The target was a nuclear transport factor 2 family protein from Lolliginicoccus.

Target sequence: MDTSRSANRLPELRGTGVPAVAGDDAIAVVRAFLAALERGDVEAASRGLHPEVELRIVPFRPIEGIAPVLRQLRKAASLISSMDITIHSIAANGETVLTERTHRIALLGSIELEFWMCGTFELADGSIAVWRDRFDLAEMTASMIRGVGTALSRLQIEQSPRR

Starting antibody Fv, with heavy (HC) and light (LC) chains each numbered sequentially: VH: QVQLVQSGSELKKPGASVKVSCKASEYTFDDYLMNWVKQAPGQGFEWMGWIFPGQGKLTYAQGFTGRFVFSLDTSVSTAYLQISSLKAEDTATYYCANSSKNRIIYWGQGTTVTVSS VL: DVVMTQTPPSLPVNPGEPASISCRSSQSPLHSRSRTYHHWYLQKPGQSPQLLIYKVSNRASGVPDRFSGSGSGTDFTLKISWVEAEDVGVYFCSQSRNGRSTFGGGTKLEIK

Folding the sequences together gives this model.
Amino acid sequence: MDTSRSANRLPELRGTGVPAVAGDDAIAVVRAFLAALERGDVEAASRGLHPEVELRIVPFRPIEGIAPVLRQLRKAASLISSMDITIHSIAANGETVLTERTHRIALLGSIELEFWMCGTFELADGSIAVWRDRFDLAEMTASMIRGVGTALSRLQIEQSPRR
Amino acid sequence: QVQLVQSGSELKKPGASVKVSCKASEYTFDDYLMNWVKQAPGQGFEWMGWIFPGQGKLTYAQGFTGRFVFSLDTSVSTAYLQISSLKAEDTATYYCANSSKNRIIYWGQGTTVTVSS
Amino acid sequence: DVVMTQTPPSLPVNPGEPASISCRSSQSPLHSRSRTYHHWYLQKPGQSPQLLIYKVSNRASGVPDRFSGSGSGTDFTLKISWVEAEDVGVYFCSQSRNGRSTFGGGTKLEIK
Repeated sequence: MDTSRSANRLPELRGTGVPAVAGDDAIAVVRAFLAALERGDVEAASRGLHPEVELRIVPFRPIEGIAPVLRQLRKAASLISSMDITIHSIAANGETVLTERTHRIALLGSIELEFWMCGTFELADGSIAVWRDRFDLAEMTASMIRGVGTALSRLQIEQSPRR
Repeated sequence: QVQLVQSGSELKKPGASVKVSCKASEYTFDDYLMNWVKQAPGQGFEWMGWIFPGQGKLTYAQGFTGRFVFSLDTSVSTAYLQISSLKAEDTATYYCANSSKNRIIYWGQGTTVTVSS
Repeated sequence: DVVMTQTPPSLPVNPGEPASISCRSSQSPLHSRSRTYHHWYLQKPGQSPQLLIYKVSNRASGVPDRFSGSGSGTDFTLKISWVEAEDVGVYFCSQSRNGRSTFGGGTKLEIK
């Protein structure tokens, strides 16, 4: 039996009072948001955020509301020279999206950081209403030390008078 | 002090349109959601949806997705509710109300729209 | 949609006596981080609503400490430890998870 006709009968997804965004659609929203962050496009990232968005970096207090969240994103964009996001795993349960990611950033053009994290995104009205990331502060500190160390090694190779 | 001042009450015939205004002052208009809430005579509150000045995003509650239109004029910090093709069931007091941190905080004084022959 | 069911719909009380209003939501207003977006409003006769209690138990500015809110899961309660004449009006519970508000049907508090 031909299954193409069955696929054309998906429920129409509208804003209020309709079934939640399907899992593949929720994953697509989160992927687009992370891609915008990766390229430093704060305006594109903002279009994926709910006006009542909540950003939490565990264990710190959440930042509530899109205006303060965007202020934090703009501040970060001014300090980060480049970012690469590798998504190791991504899965949805209804409007909840779980991710395992590694971020590689260059601070101030020279300090390279790499840190692993798990993040939860909850969607409402087709936009990200909860953005909660968790990473190990000890691992982040170690990555910072290694990033500085690597930068210093490159300077030593270039500047050091090795006989 | 936050103030939400709504336009005056209106008497309309069925099939007409009405546009209720809500002028905001004493806060950053672009940082808060503006909600619209209906209270039919002798009834409780029915949330109609919100509009967000900061992004121009909006959402309508179920039942308010047709004849009801939210809009903004950010140059004068004013939100609007337009109801077209008025029916007798639209007779109610309509409130604007701002919200932040997932709660409604301040309400306008209400605008009563009466739809009668 | 989250449905809020309030009881009782009418509450006649003698001045000085305690009062209690119950609100049940069809879905928990609890966020995954233990924040609960449940609120209470008072609409005094001829006035627009005013925020009374937010996020279950926090009194809004200017609200007397004889008002208290409590609850968890889907069940929430507003208590007035003693009723005064100025407390007359209609009390509404509300939930507002993800910015989408729904309201209870109201409880009319009256002096006997």

All structures and binding outcomes here were computed, not measured.

Following HC L33→V and LC H31→L in the first trial, the complex showed essentially unchanged predicted binding, and neither change was kept. In CDR-H1, L33 had rested against target P51 and E52, while the shorter valine reached only P51. In CDR-L1, leucine covered target V130 as histidine had, so a plain hydrophobic side chain seemed adequate there.

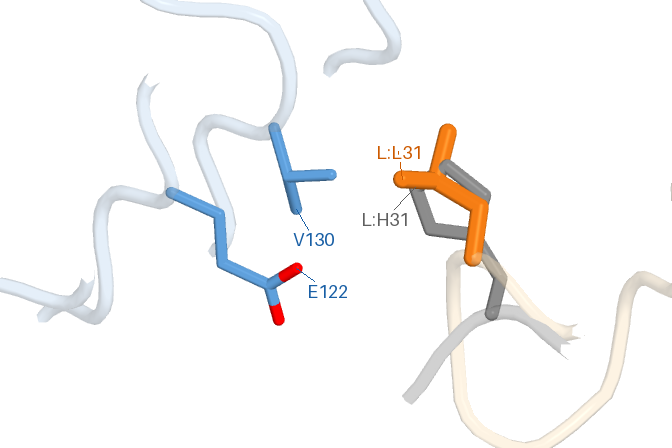
LC H31→L near target E122 and V130, with the old side chain gray, the new one orange and target residues blue. These views use one predicted model apiece and draw its polar contacts as dashes; some don't hold up in repeat predictions, and the text doesn't count them.

Per the model, HC L33→R with LC R97→H probably lowered affinity sharply, so the parent sequence stood. The variant could not be placed reliably. Arginine may have been too large beside target P51, while histidine, mostly uncharged, was a poor substitute in CDR-L3 for R97's salt bridge to target E122.

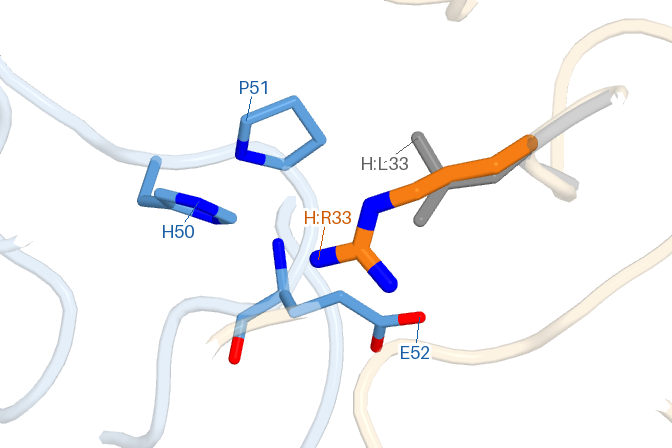
HC L33→R, overlaid on the parent pose, near target H50, P51 and E52.

The next change was HC S100→G, and the predicted hold was neither tighter nor looser. This CDR-H3 position only grazed target E52 with either residue. As the pose moved, HC R103 gained a salt bridge to E52 and LC K55 lost one to target E64, perhaps an even trade. Serine was retained.

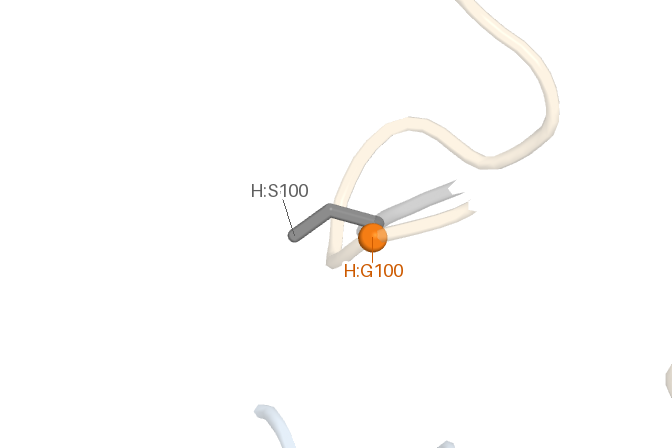
HC S100→G, with the parent overlaid on the new pose.

Were the binder to take on HC F52→I, T59→L and K101→Y with LC N98→H, the expected result would be a large loss of binding. In the parent, F52 of CDR-H2 lay against target P51 and I66, T59 skimmed D125, K101 leaned on E64 and N98 met A124. Losing the aromatic ring may have hurt, but no dependable structure emerged to separate the changes, and all were dropped.

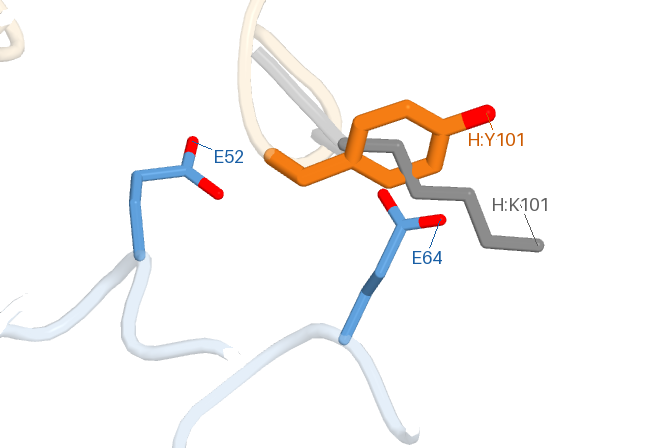
HC K101→Y, overlaid on the parent pose, near target E52 and E64.

Following HC K57→Y and N102→R, predicted binding was greatly reduced, and the pair was discarded. K57 in CDR-H2 had hydrogen-bonded to target S127 and the backbone of R47 and L49, a role suited to lysine's flexible reach. N102 in CDR-H3 had sat against target E52. With the variant's pose uncertain, either replacement could have been responsible.

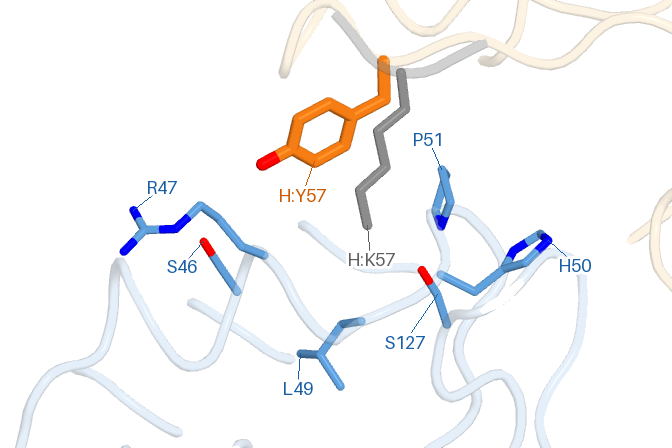
HC K57→Y, overlaid on the parent pose, near target R47, L49 and S127.

With HC L33→A and Q55→D plus LC S32→E and R100→E, the complex showed severely impaired predicted binding and no trustworthy pose. The parent stood. L33 had covered target P51 and E52, Q55 had hydrogen-bonded to the S46 backbone, and S32 had brushed R132. LC R100 had formed a salt bridge with target D125, making its charge reversal a plausible culprit.

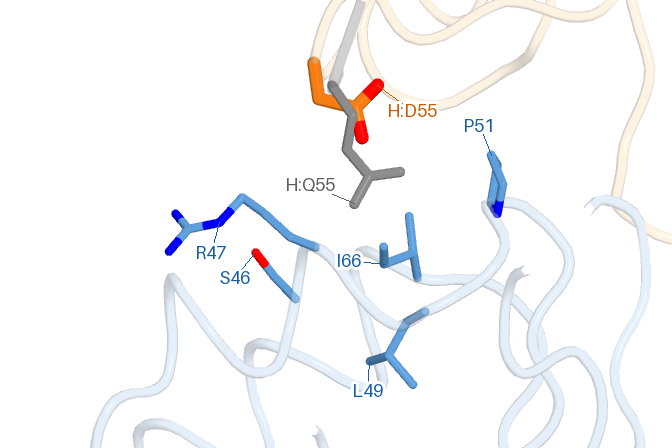
HC Q55→D, overlaid on the parent pose, near target S46, L49 and I66.

According to the model, HC Q55→T and K101→E with LC H31→Q and R33→N probably lowered affinity, and none was adopted. These positions had met the target at S46, E64, V130 and, faintly, R56, respectively. The new arrangement was too uncertain to reveal a cause.

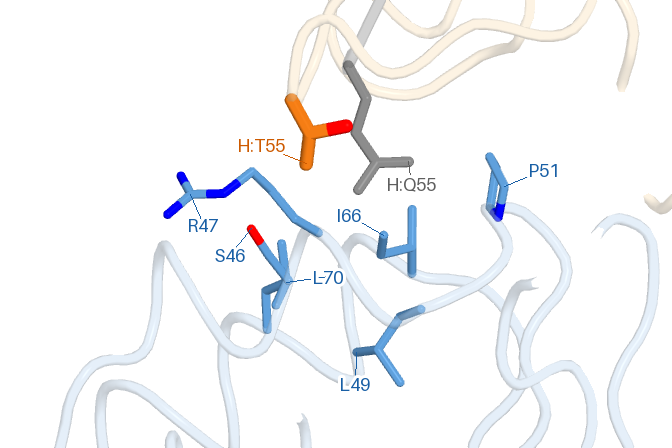
HC Q55→T near target S46, L49 and I66.

Another trial paired HC F52→Y with LC R100→Y, and the modelled hold was looser, leaving the parent in place. No reliable pose resulted. The first change added a hydroxyl to a ring that had faced nonpolar target P51 and I66, and the second removed the charge that had paired with D125. Either could have been costly.

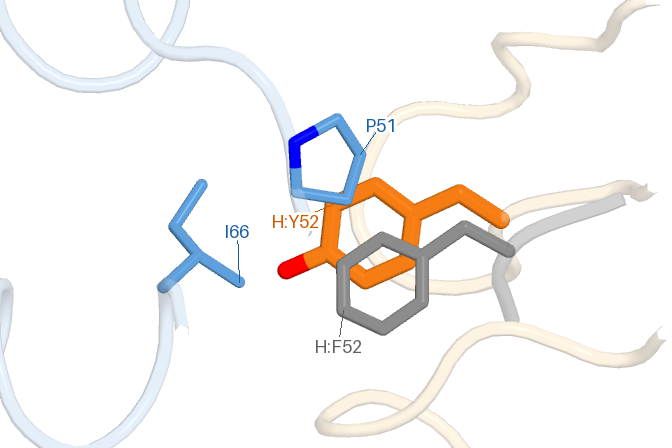
HC F52→Y near target P51 and I66.

Were the binder to adopt HC K57→P and LC R100→T, the prediction would be a loss of binding. Proline could not supply lysine's hydrogen bonds to target R47, L49 and S127, nor threonine a salt bridge to D125. This explanation rested on the parent's contacts, since the variant's placement was unclear, and both changes were set aside.

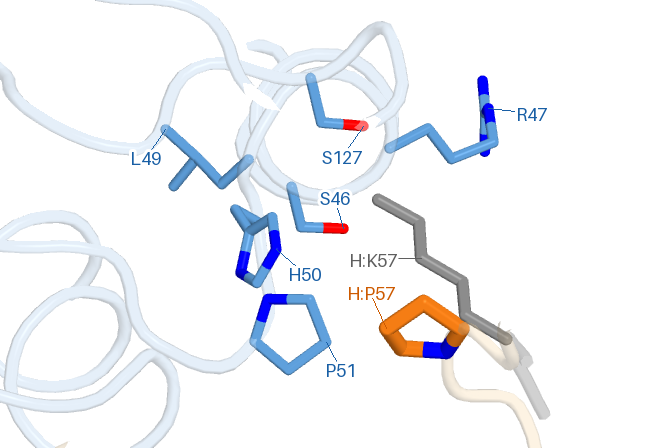
HC K57→P, overlaid on the parent pose, near target R47, L49 and S127.

Following HC K101→E and LC S32→R, predicted binding was enhanced, and this variant became the parent sequence. Where serine had only brushed target R132, arginine lay against strand residue E122 and formed a salt bridge. In the shifted pose, E101 went from lysine's packing on target E64 to a backbone hydrogen bond with E52. These gains apparently outweighed the like charges brought together, R32 near R132 and E101 near E64, though neither change was tested alone.

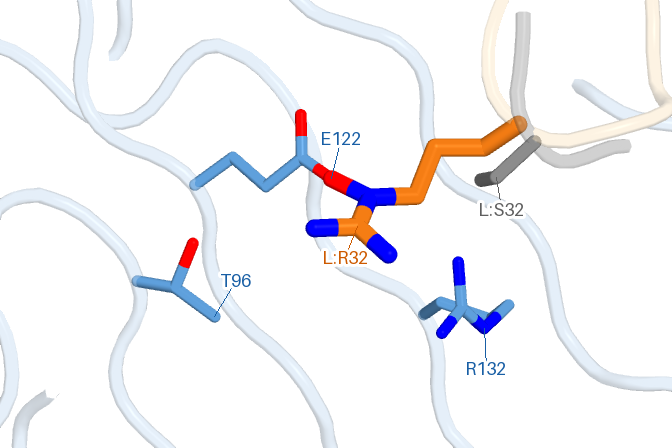
LC S32→R, with the previous parent overlaid on the new pose, near target E122 and R132.

After HC Q55→D and L58→P, the complex showed heavily impaired predicted binding, and both were rejected. Q55 had been hydrogen-bonding to the backbone of target S46 and L49, and L58 had touched L13. No convincing pose was found. Aspartate could not donate those bonds, and proline may have distorted CDR-H2.

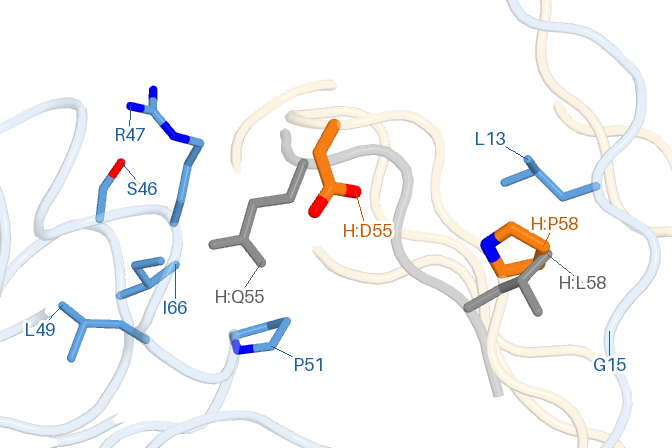
HC Q55→D and L58→P, overlaid on the parent pose, near target L13, S46 and L49.

Per the model, HC G56→W and S100→I with LC Y37→K and N98→S probably weakened affinity, so the parent was retained. Tryptophan reached target R5 and P11, while isoleucine found no lasting partner. K37 turned a marginal contact into a salt bridge with target E54, albeit close to positive R56, and S98 exchanged packing on A124 for a backbone hydrogen bond to H50. However, the pose moved, breaking the links from LC R32 to E122 and HC E101 to E52. The new contacts seemingly failed to compensate.

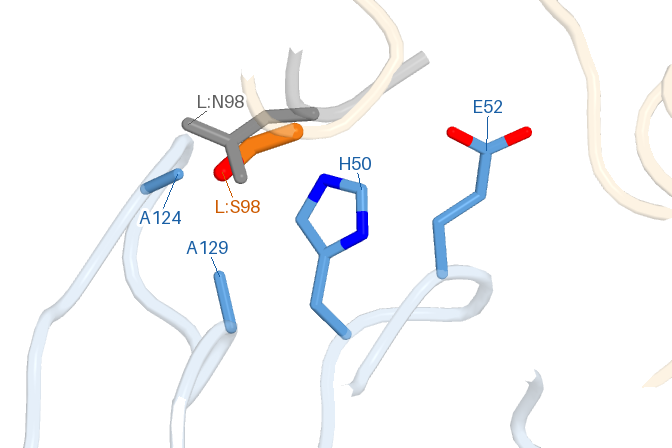
LC N98→S near target H50, E52 and A124.

The changes were then HC D31→I, L33→F and N102→F with LC R35→Y, and the predicted hold was far looser. None was kept. D31 had touched target A67, L33 had covered P51 and E52, N102 had bonded through its backbone to E52, and R35 had formed a salt bridge with E64. Two new rings around E52 may have crowded it, but the pose was too doubtful to tell.

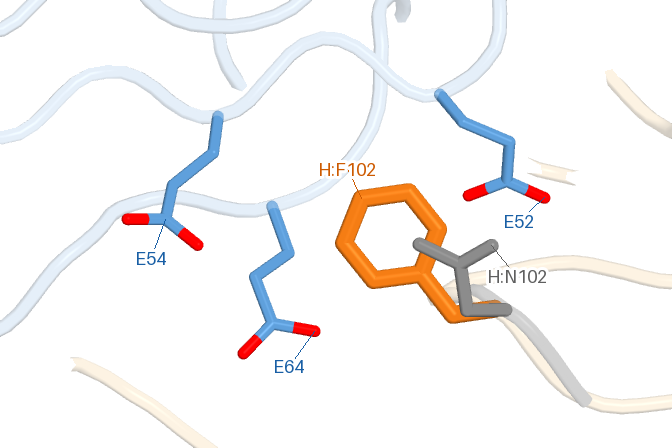
HC N102→F, overlaid on the parent pose, near target E52, E54 and E64.

Were the binder to take on HC I51→K alone, the computed result would be a steep loss of binding, so isoleucine stayed. It had packed against target L13, whereas lysine made no consistent contact and the pose shifted. This position usually helps support CDR-H2, so a charge there may also have unsettled the loop.

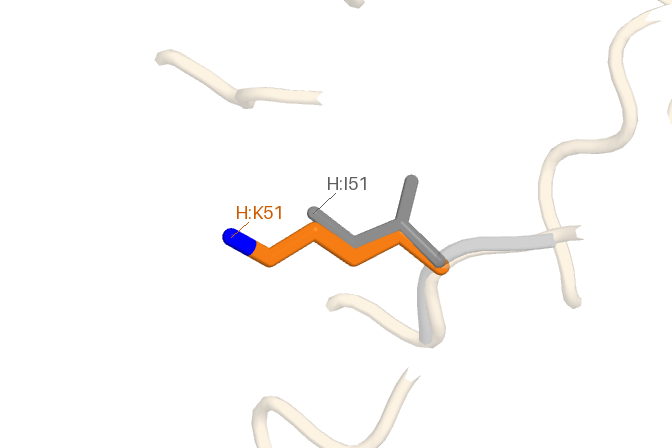
HC I51→K, with the parent overlaid on the new pose.

Following LC R97→N, predicted binding was enhanced, and the change entered the parent sequence. R97 had by then lost its salt bridge to target E122, and asparagine made no stable contact either. The benefit was presumably indirect: the pose adjusted, and LC Y37 gained a hydrogen bond to target E64.

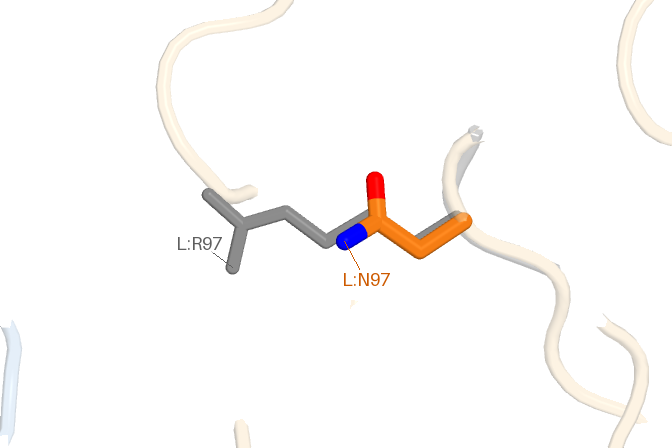
Close-up of LC R97→N.

With HC Q55→D and S100→R plus LC R35→Y and T36→I, the complex showed improved predicted binding, and all were carried forward. Y35 lay against target P62 and E64, giving up arginine's salt bridge to E64 but also its unfavorable proximity to R61. Otherwise the contacts explained little. D55 lost glutamine's hydrogen bonds and only skimmed target I66, HC R100 moved from grazing E52 to sitting near like-charged R71, and position 36 still had no regular partner. HC K57 also lost its bond to S127. Both Q55→D and R35→Y had appeared in rejected variants, a reminder that a group's outcome does not judge each member.

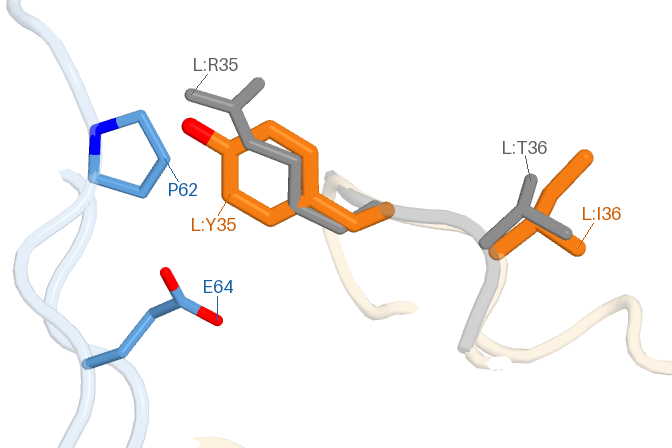
LC R35→Y and T36→I, with the previous parent overlaid on the new pose, near target P62 and E64.

That variant was the best overall, with a confidently modelled interface and far better predicted binding than the start. It carried HC Q55→D, S100→R and K101→E, and LC S32→R, R35→Y, T36→I and R97→N.

Final sequence: VH: QVQLVQSGSELKKPGASVKVSCKASEYTFDDYLMNWVKQAPGQGFEWMGWIFPGDGKLTYAQGFTGRFVFSLDTSVSTAYLQISSLKAEDTATYYCANSRENRIIYWGQGTTVTVSS VL: DVVMTQTPPSLPVNPGEPASISCRSSQSPLHRRSYIYHHWYLQKPGQSPQLLIYKVSNRASGVPDRFSGSGSGTDFTLKISWVEAEDVGVYFCSQSNNGRSTFGGGTKLEIK

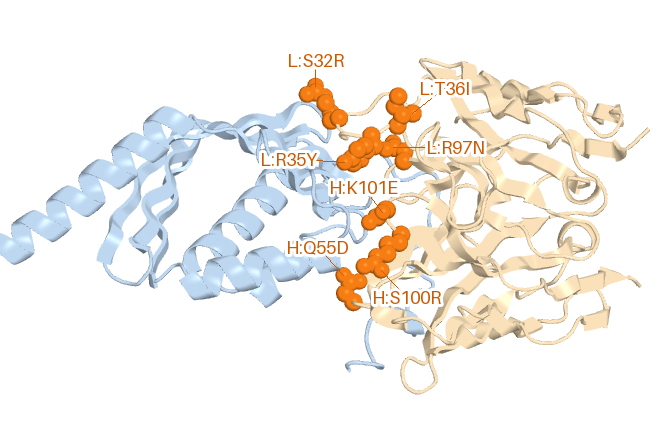
The final complex, with the target pale blue, the binder pale orange and changed side chains as orange spheres.

For this target, the predictions favored hydrophobic cover around the H50–E52 loop and I66, supplied by HC W50, F52 and a modest aliphatic residue at HC 33. They also favored a long hydrogen-bond donor at HC 57 for the R47 and L49 backbone, and backbone bonds from HC 101 and 102 to E52. The target's acidic residues were met by positive side chains: LC R32 at E122, LC K55 at E64 and LC R100 at D125. Tyrosines at LC 35 and 37 added packing and hydrogen bonding around P62 and E64, while LC 97 did better as a small neutral residue once R32 was present.

The clearest thing to avoid was lysine in place of hydrophobic HC I51. Every variant replacing HC F52, K57 or N102, or LC R100, was also predicted to bind less well, as were those putting bulky residues at HC 33, though each of these carried other changes that could have shared the blame.